# Side-chain replacements in a minibinder for hydroxyacylglutathione hydrolase

The target, hydroxyacylglutathione hydrolase: MSVKIVQFPCLQDNYGFLVRDEQSGAVAAIDAPDPHVILAQLTALGWTLSCVLTTHWHADHAGGNALLRDATGARIFGPREIARHSPLDVPVDDADEIMLGATRIQVLNTGGHTLEHVSYYLPSEDVVFVGDTLFALGCGRVFEGTFPQMWESLCRLMALPDRTDVYCAHEYTQANARFASRWAGAPHIERRFAEVAELRRRGVPTVPTQIGIEKATNPFLRVAELFPDMAPAAAFEKLRTAKDHFTG

The starting 91-residue minibinder: MYERDFSKELEKFFDRAIKFFERLYKVLQKYYSPKEARRIFRELLAKFLLLLAEFVKFFDDEDGDDFKKLTDKFAVRLYKLYQRFRKDDKQ

Folding the sequences together gives this model.
């Protein structure tokens, strides 16, 4: 691999991420959920932070940007909307390319959770950082966007190669599995639920996941199968709404 | 919220802690090779930054909390202190 990825717990249920281009030594943080933990990781690794790649404006993603920039001099990248809540040095849009040393990073518009939410795709590494758009066995709530927008964003992620590792921002998988189990109908999906339960019993992360695994088991990516008589965006809205009201 | 006097005590503690870490690094350099002194200092510093992360959690939900702001400022100062020592060792 031409990059090294370090994943660590932040806050109650967030993950922080550091990505190092091994050729140049350039380092990116993906979001800043807990800037003190991020500084501790940089210190322990002996790494120097080059930039922060921000997915969206929510406090558990952009909230540490000011502190990290002040402490390290790192440049803050992200969608324009984060500027109301965070320093922003380099605004990014869909299809923009960022270079982390020799490593190419493609910006994908994955709006819906927030209007301008973005994901960061490393095609040479088969890796995508998806913030709060997609989770293992789940997806983000639609707070600011529309259901069709979020569905289009999920379709964009589903179009990535199946082997692409998905780094999502939260450890929500066991709660997501409880909802997802209402829609299970296949042995491979039930095996995944059991695997998730065992991992979480042991305190082991369920992140990263993979696009192919999510396409095969995540009910939000299987809406056409679950609701064959509905247009997929409408089926997505139905399922997302059901989960928003789910109490189990 | 804590009393204003405690905010002043916390700030004084952080000022003293910066001086402590400056002195600690110089002491380590008397007893260890430059490589080992940096390793030990990094390990201690990283653990202290994690402690600050836990400390800040007590103030996350309070608007305008001086303790969180002081702790954030201290973390920045401490990290910049480490970066200065890192540069000096490479000379």
């Amino acid at each position: 691999m031409s990059v090294k990825i370090v994943q660590f717990p932040c806050l109650q249920d967030n993950y922080g991420f550091l990505v190092r281009d091994e050729q140049s030594g350039a380092v990116a943080a993906i979001d800043a959920p807990d800037p003190h933990v991020i500084l501790a990781q940089l210190t322990a690794l002996g790494w120097t932070l080059s930039c922060v790649l921000t997915t969206h404006w929510h406090a558990d993603h952009a909230g540490g940007n000011a502190l990290l920039r002040d402490a390290t001099g790192a440049r803050i990248f992200g969608p324009r909307e984060i500027a109301r809540h965070s320093p922003l040095d380099v605004p990014v849009d869909d299809a923009d390319e960022i270079m982390l040393g020799a490593t190419r990073i493609q910006v994908l518009n994955t709006g819906g959770h927030t209007l301008e939410h973005v994901s960061y795709y490393l095609p040479s590494e088969d890796v995508v950082f998806v913030g709060d758009t997609l989770f293992a066995l789940g997806c983000g709530r639609v707070f600011e966007g529309t259901f069709p927008q979020m569905w289009e964003s999920l379709c964009r992620l589903m179009a990535l190669p199946d082997r692409t590792d998905v780094y999502c921002a939260h450890e929500y998988t066991q709660a997501n599995a409880r909802f997802a189990s209402r829609w299970a109908g296949a042995p491979h999906i039930e095996r995944r639920f059991a695997e998730v339960a065992e991992l979480r019993r042991r305190g082991v992360p369920t992140v990263p996941t993979q696009i192919g695994i999510e396409k095969a088991t995540n009910p939000f990516l299987r809406v056409a199968e679950l609701f064959p008589d509905m247009a997929p965006a409408a089926a997505f809205e139905k399922l997302r709404t059901a989960k928003d009201h789910f109490t189990g | 919220m804590y009393e204003r006097d405690f905010s002043k005590e916390l700030e004084k503690f952080f000022d003293r802690a910066i001086k402590f870490f400056e002195r600690l690094y110089k002491v380590l350099q008397k007893y260890y090779s430059p490589k080992e002194a940096r390793r030990i200092f990094r390990e201690l510093l990283a653990k202290f930054l994690l402690l600050l992360a836990e400390f800040v959690k007590f103030f996350d939900d309070e608007d305008g909390d001086d303790f969180k702001k002081l702790t954030d400022k201290f973390a920045v100062r401490l990290y910049k202190l480490y970066q200065r020592f890192r540069k000096d060792d490479k000379q």

The site was a largely helical patch of the target, spanning H36 to A44 and L67 to T72, with loop residues such as G46 and T48 at its edge. The binder met it with helices 2 and 3.

All structures here were computed, and all binding outcomes are predictions drawn from them, not measurements. Each variant was compared with the reference, the best design up to that point, beginning with the starting sequence.

## K57→Q

Predicted binding was weaker with K57→Q, on binder helix 2. The lysine had made no consistent contact, and the glutamine only grazed target L11 and D34. Losing a positive charge near D34 may have mattered, but the contacts offered no clear explanation.

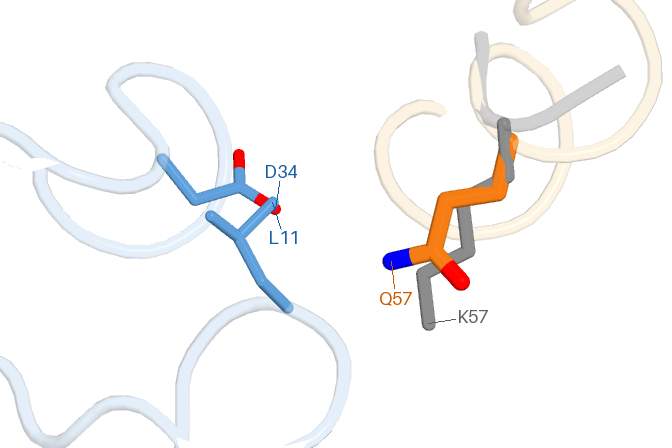
K57→Q beside target L11 and D34, with the old side chain in gray, the new one in orange and target residues in blue. Only one of the repeated predictions is pictured each time, with dashes for its possible hydrogen bonds; only those that persist from model to model count as bonds in the text.

## K80→Y

On helix 3, K80→Y was expected to hurt binding. Tyrosine kept the lysine's hydrogen bond to the backbone of target D70 and its contact with A71, but could not form its salt bridge to D70. Binder L45 also came away from target T43. The lost charge pair, the bulky ring or both could have been responsible.

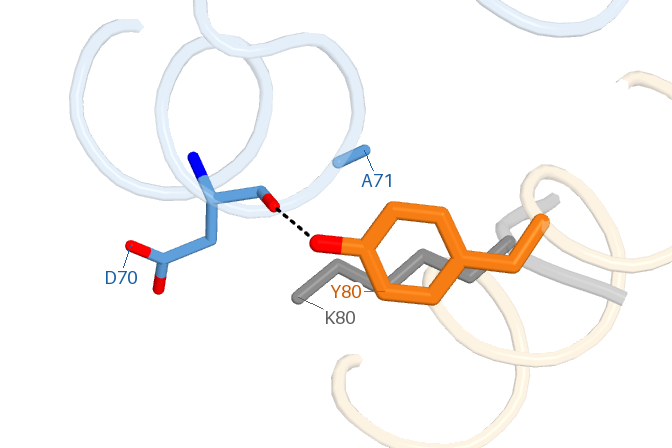
K80→Y with target D70 and A71.

## A53→Q

A53→Q, on helix 2, left computed binding about level. Alanine had only brushed the target, whereas glutamine reached and hydrogen-bonded to its D34 and H36. Among other shifts, binder V56 lost contact with target H36, so gains and losses may have cancelled.

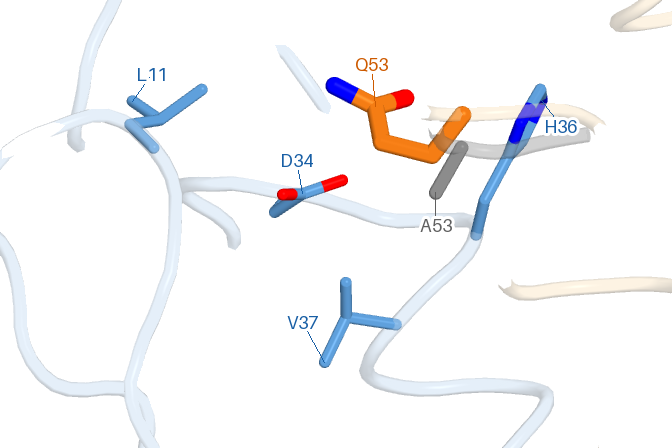
A53→Q near target L11, D34, H36 and V37.

## R42→D

Reversing a helix 2 charge with R42→D made little difference to predicted binding. Arginine had rested against target T43, which the shorter aspartate scarcely reached. A positive charge here did not appear essential.

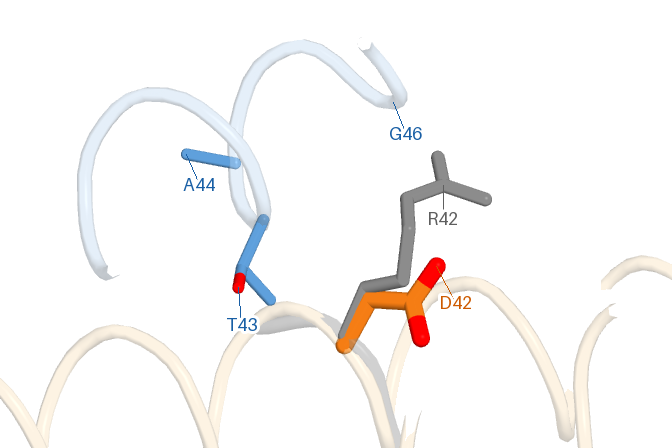
R42→D alongside target T43, A44 and G46.

## Y79→N

With Y79→N, on helix 3, the design was far less likely to bind, by the model. The tyrosine ring had sat among target L39, A71 and T72, spanning both helical stretches of the site. With asparagine, the binder could no longer be placed reliably on the target. A small polar side chain probably could not stand in for that broad nonpolar surface.

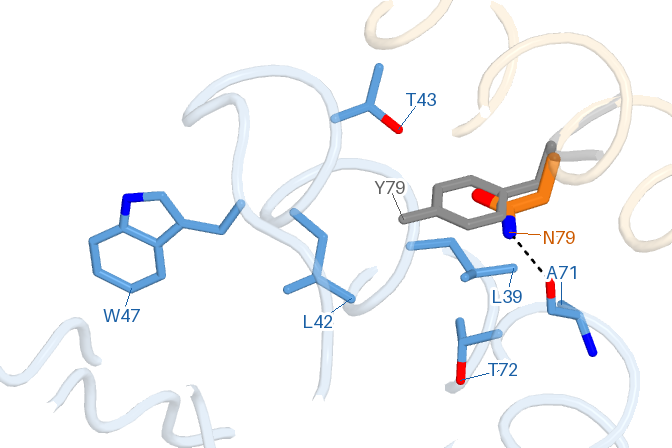
Y79→N amid target L39, L42, T43, W47, A71 and T72.

## A53→E

Computed binding hardly moved with A53→E. In place of alanine's glancing contacts, glutamate put a negative charge close to target D34, normally an unfavorable pairing. The rest of the interface shifted as it had with glutamine. Since neither attraction nor repulsion changed much, position 53 seemed to be a tolerant one.

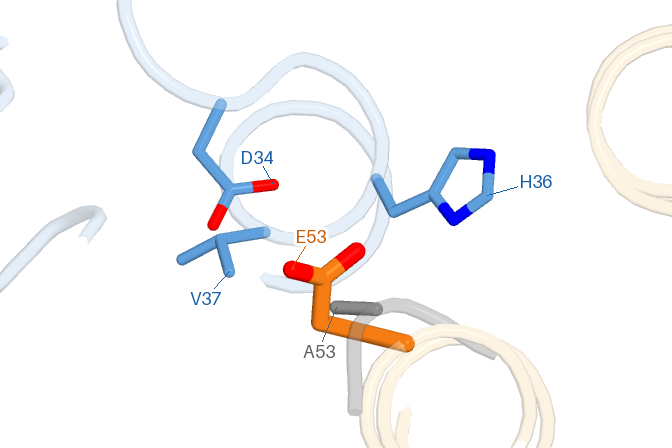
A53→E next to target D34, H36 and V37.

## D72→A

The helix 3 replacement D72→A was expected to neither help nor hurt. Alanine gave up the aspartate's hydrogen bond to target H36 but still lay against L67, while binder Y79 gained a hydrogen bond to the backbone of target W47. The bond to H36 looked dispensable in this design.

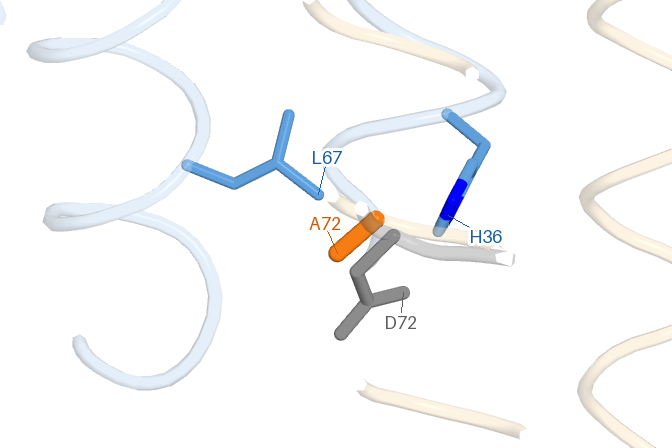
D72→A with target H36 and L67.

## Y79→F

Y79→F made predicted binding much stronger, and this variant became the reference. Phenylalanine retained the tyrosine's contacts with target L39, A71 and T72 and added L42. Nearby, binder Y82 formed hydrogen bonds to the backbone of target L42 and G46, although binder R86 lost its bond to target T48.

The two rings differ only by a hydroxyl, which is costly to bury without a good partner. Removing it plausibly let the ring settle further into a nonpolar hollow. Together with the asparagine result, this suggested a need for both bulk and hydrophobicity.

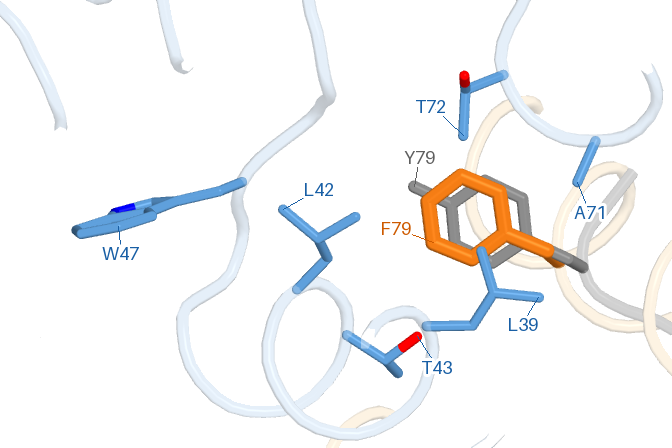
Y79→F surrounded by target L39, L42, T43, W47, A71 and T72.

## Q83→M

Added to the F79 design, Q83→M left predicted binding much the same. On helix 3, glutamine had skimmed target T48, A71 and T72, and methionine made firmer contact with T48. Binder Y82 lost its hydrogen bond to the backbone of target L42, perhaps offsetting any benefit.

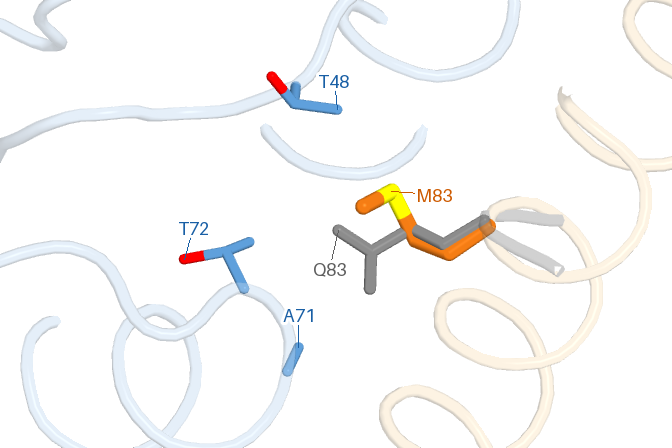
Q83→M near target T48, A71 and T72.

## R42→A

Computed binding went down with R42→A. Alanine fell almost out of reach of target T43, and binder Y82 lost its bond to the backbone of target L42. Yet aspartate had given up the same T43 contact in the earlier reference, and Q83→M the same bond, without penalty. The contacts alone did not explain this decline.

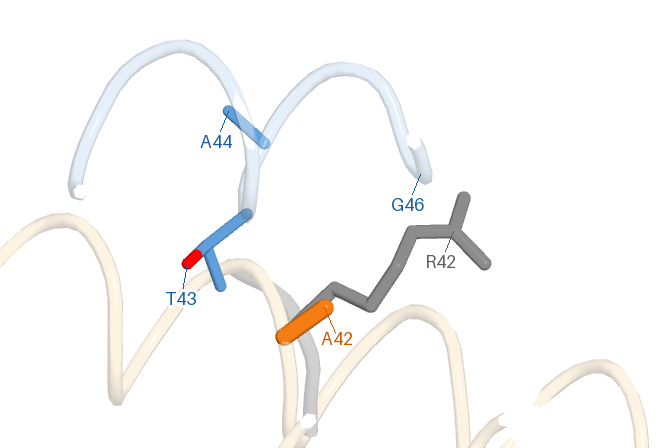
R42→A beside target T43, A44 and G46.

## A46→G

The design was less likely to bind with A46→G, according to the model. On helix 2, alanine's methyl group had nestled among target A40, T43 and A44, while glycine kept only faint contact with A40 and T43. The replacement probably left a gap in a close fit, and glycine also tends to destabilize helices.

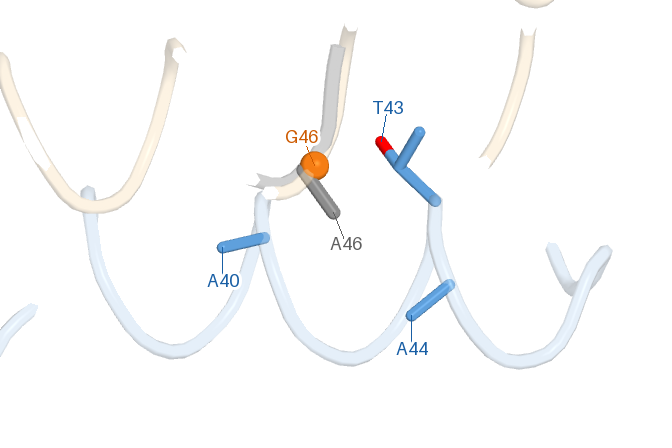
A46→G facing target A40, T43 and A44.

## K80→A

K80→A had no appreciable effect on predicted binding. In this reference, lysine hydrogen-bonded to the backbone of target D70 and touched A71, but no longer showed the salt bridge. Alanine made no lasting contact at all. The earlier tyrosine penalty may therefore have reflected bulk, or a salt bridge that mattered only in the starting design.

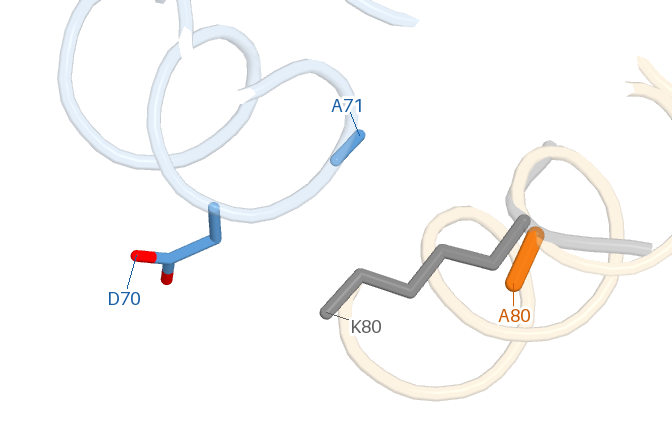
K80→A with target D70 and A71.

## L45→I

Computed binding held steady with L45→I, on helix 2. Both side chains leaned on target T43, suggesting that either hydrophobic shape would serve. Binder Y82 again lost its bond to the backbone of target L42, at no evident cost.

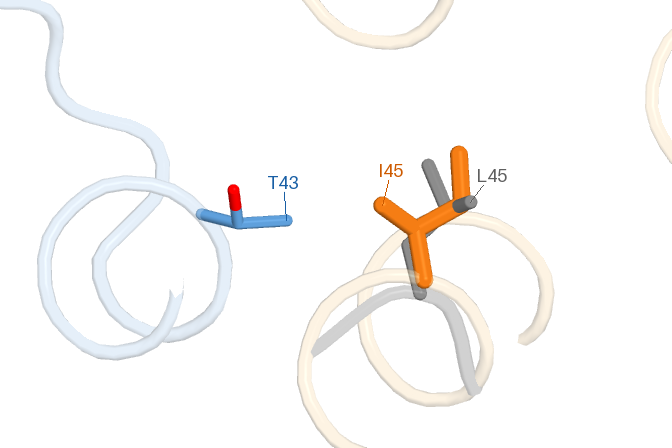
L45→I against target T43.

## D72→S

D72→S weakened predicted binding. Serine preserved the hydrogen bond to target H36 but lost contact with L67, the reverse of what alanine had done in the earlier reference. Binder A46 also slipped off target A40, and binder Y82 lost its bond to target L42. The comparison hinted that covering L67 counted for more than bonding to H36, though these other shifts left room for doubt.

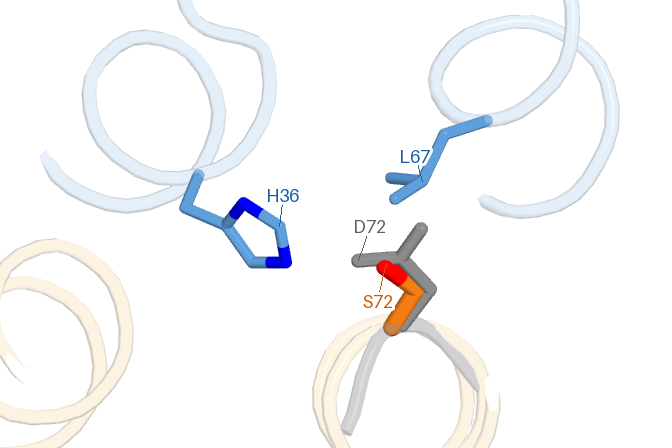
D72→S near target H36 and L67.

## L49→F

Computed binding went up with L49→F, on helix 2, and the design carrying F49 and F79 became the reference. Leucine had covered target L39 and A40, and the phenylalanine extended that coverage to T43. The broader ring probably buried more of this mostly nonpolar helix face, enough to outweigh the loss of contact between binder V76 and target L67, and between binder K80 and target A71.

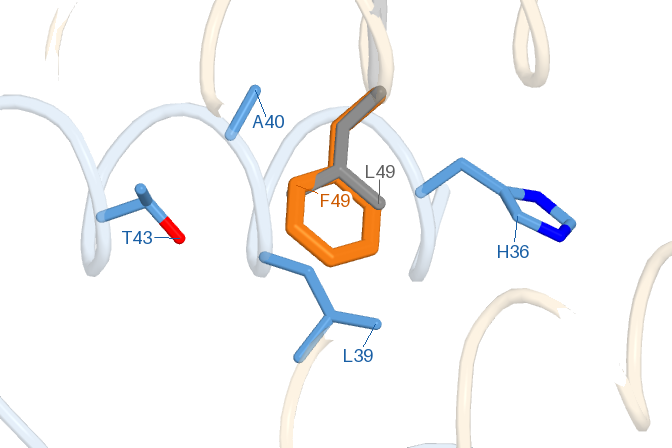
L49→F beside target H36, L39, A40 and T43.

## Q29→M

Predicted binding was essentially unchanged by Q29→M. This position lay on helix 1, away from the interface, where neither side chain engaged the target.

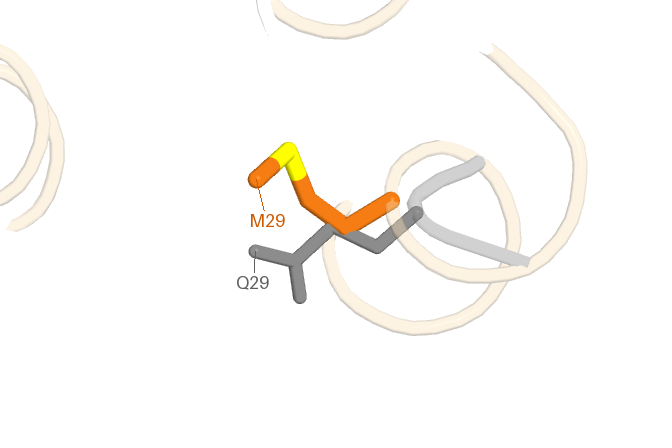
Q29→M, with no target residue close enough to be drawn.

## T71→V

By the model, T71→V left the design about as likely to bind. Valine is close to threonine in shape, with a methyl in place of the hydroxyl. From helix 3, each only brushed target H36, so the change in polarity presumably had little to act on.

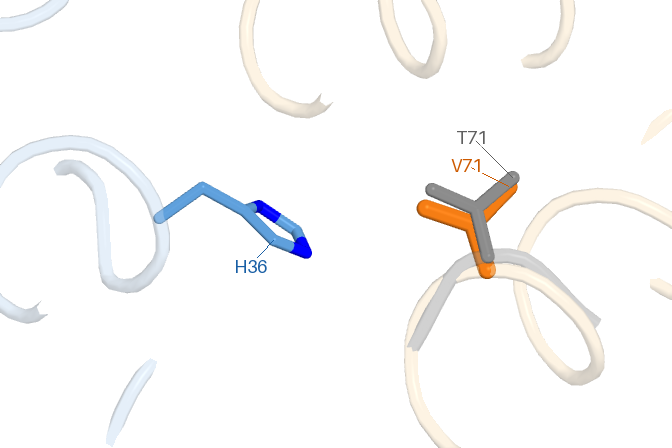
T71→V near target H36.

## V76→Y

V76→Y, on helix 3, was expected to hurt binding badly. Tyrosine touched target D70 and A71, just as valine had, and binder K80 and R86 even gained hydrogen bonds. However, binder F79 lost target L42, and binder Y82 lost its bonds to the backbone of target L42 and G46. The large ring may have propped the helix away, undoing the fit that had arrived with F79.

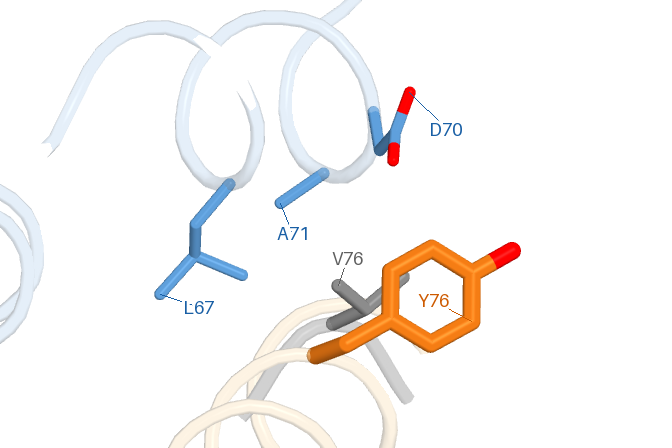
V76→Y with target L67, D70 and A71.

## The resulting design

The best design carried L49→F + Y79→F. Its predicted binding was much stronger than that of the starting sequence, and its interface was modelled with confidence.

Its sequence: MYERDFSKELEKFFDRAIKFFERLYKVLQKYYSPKEARRIFRELLAKFFLLLAEFVKFFDDEDGDDFKKLTDKFAVRLFKLYQRFRKDDKQ

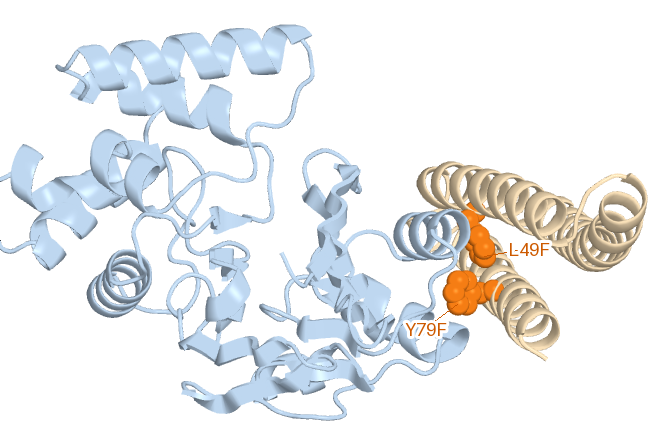
The whole final complex, with the target in pale blue, the binder in pale orange and the side chains that differ from the start as orange spheres.

## What this target wants from a binder

The predictions favored a close-fitting hydrophobic center. Binder position 79 did best with phenylalanine, set among target L39, L42, A71 and T72. Position 49 also preferred phenylalanine, covering target L39, A40 and T43. Around those rings, compact side chains were favored: alanine at binder 46 against target A40, T43 and A44, and valine at binder 76 against target D70 and A71. Leucine or isoleucine served at binder 45, and position 72 appeared to need a side chain that kept contact with target L67.

At the rim, binder Y82, Q83 and R86 hydrogen-bonded to the target, mostly along the loop from G46 to T48. Y82 and R86 were never replaced, so their contribution remained untested. Additional polar contacts, such as those from position 53, brought no predicted gain.

The predictions argued most strongly against a small polar residue at binder 79 and a large ring at 76. They also disfavored glycine at 46, serine at 72, tyrosine at 80 and, for less clear reasons, alanine at 42 and glutamine at 57.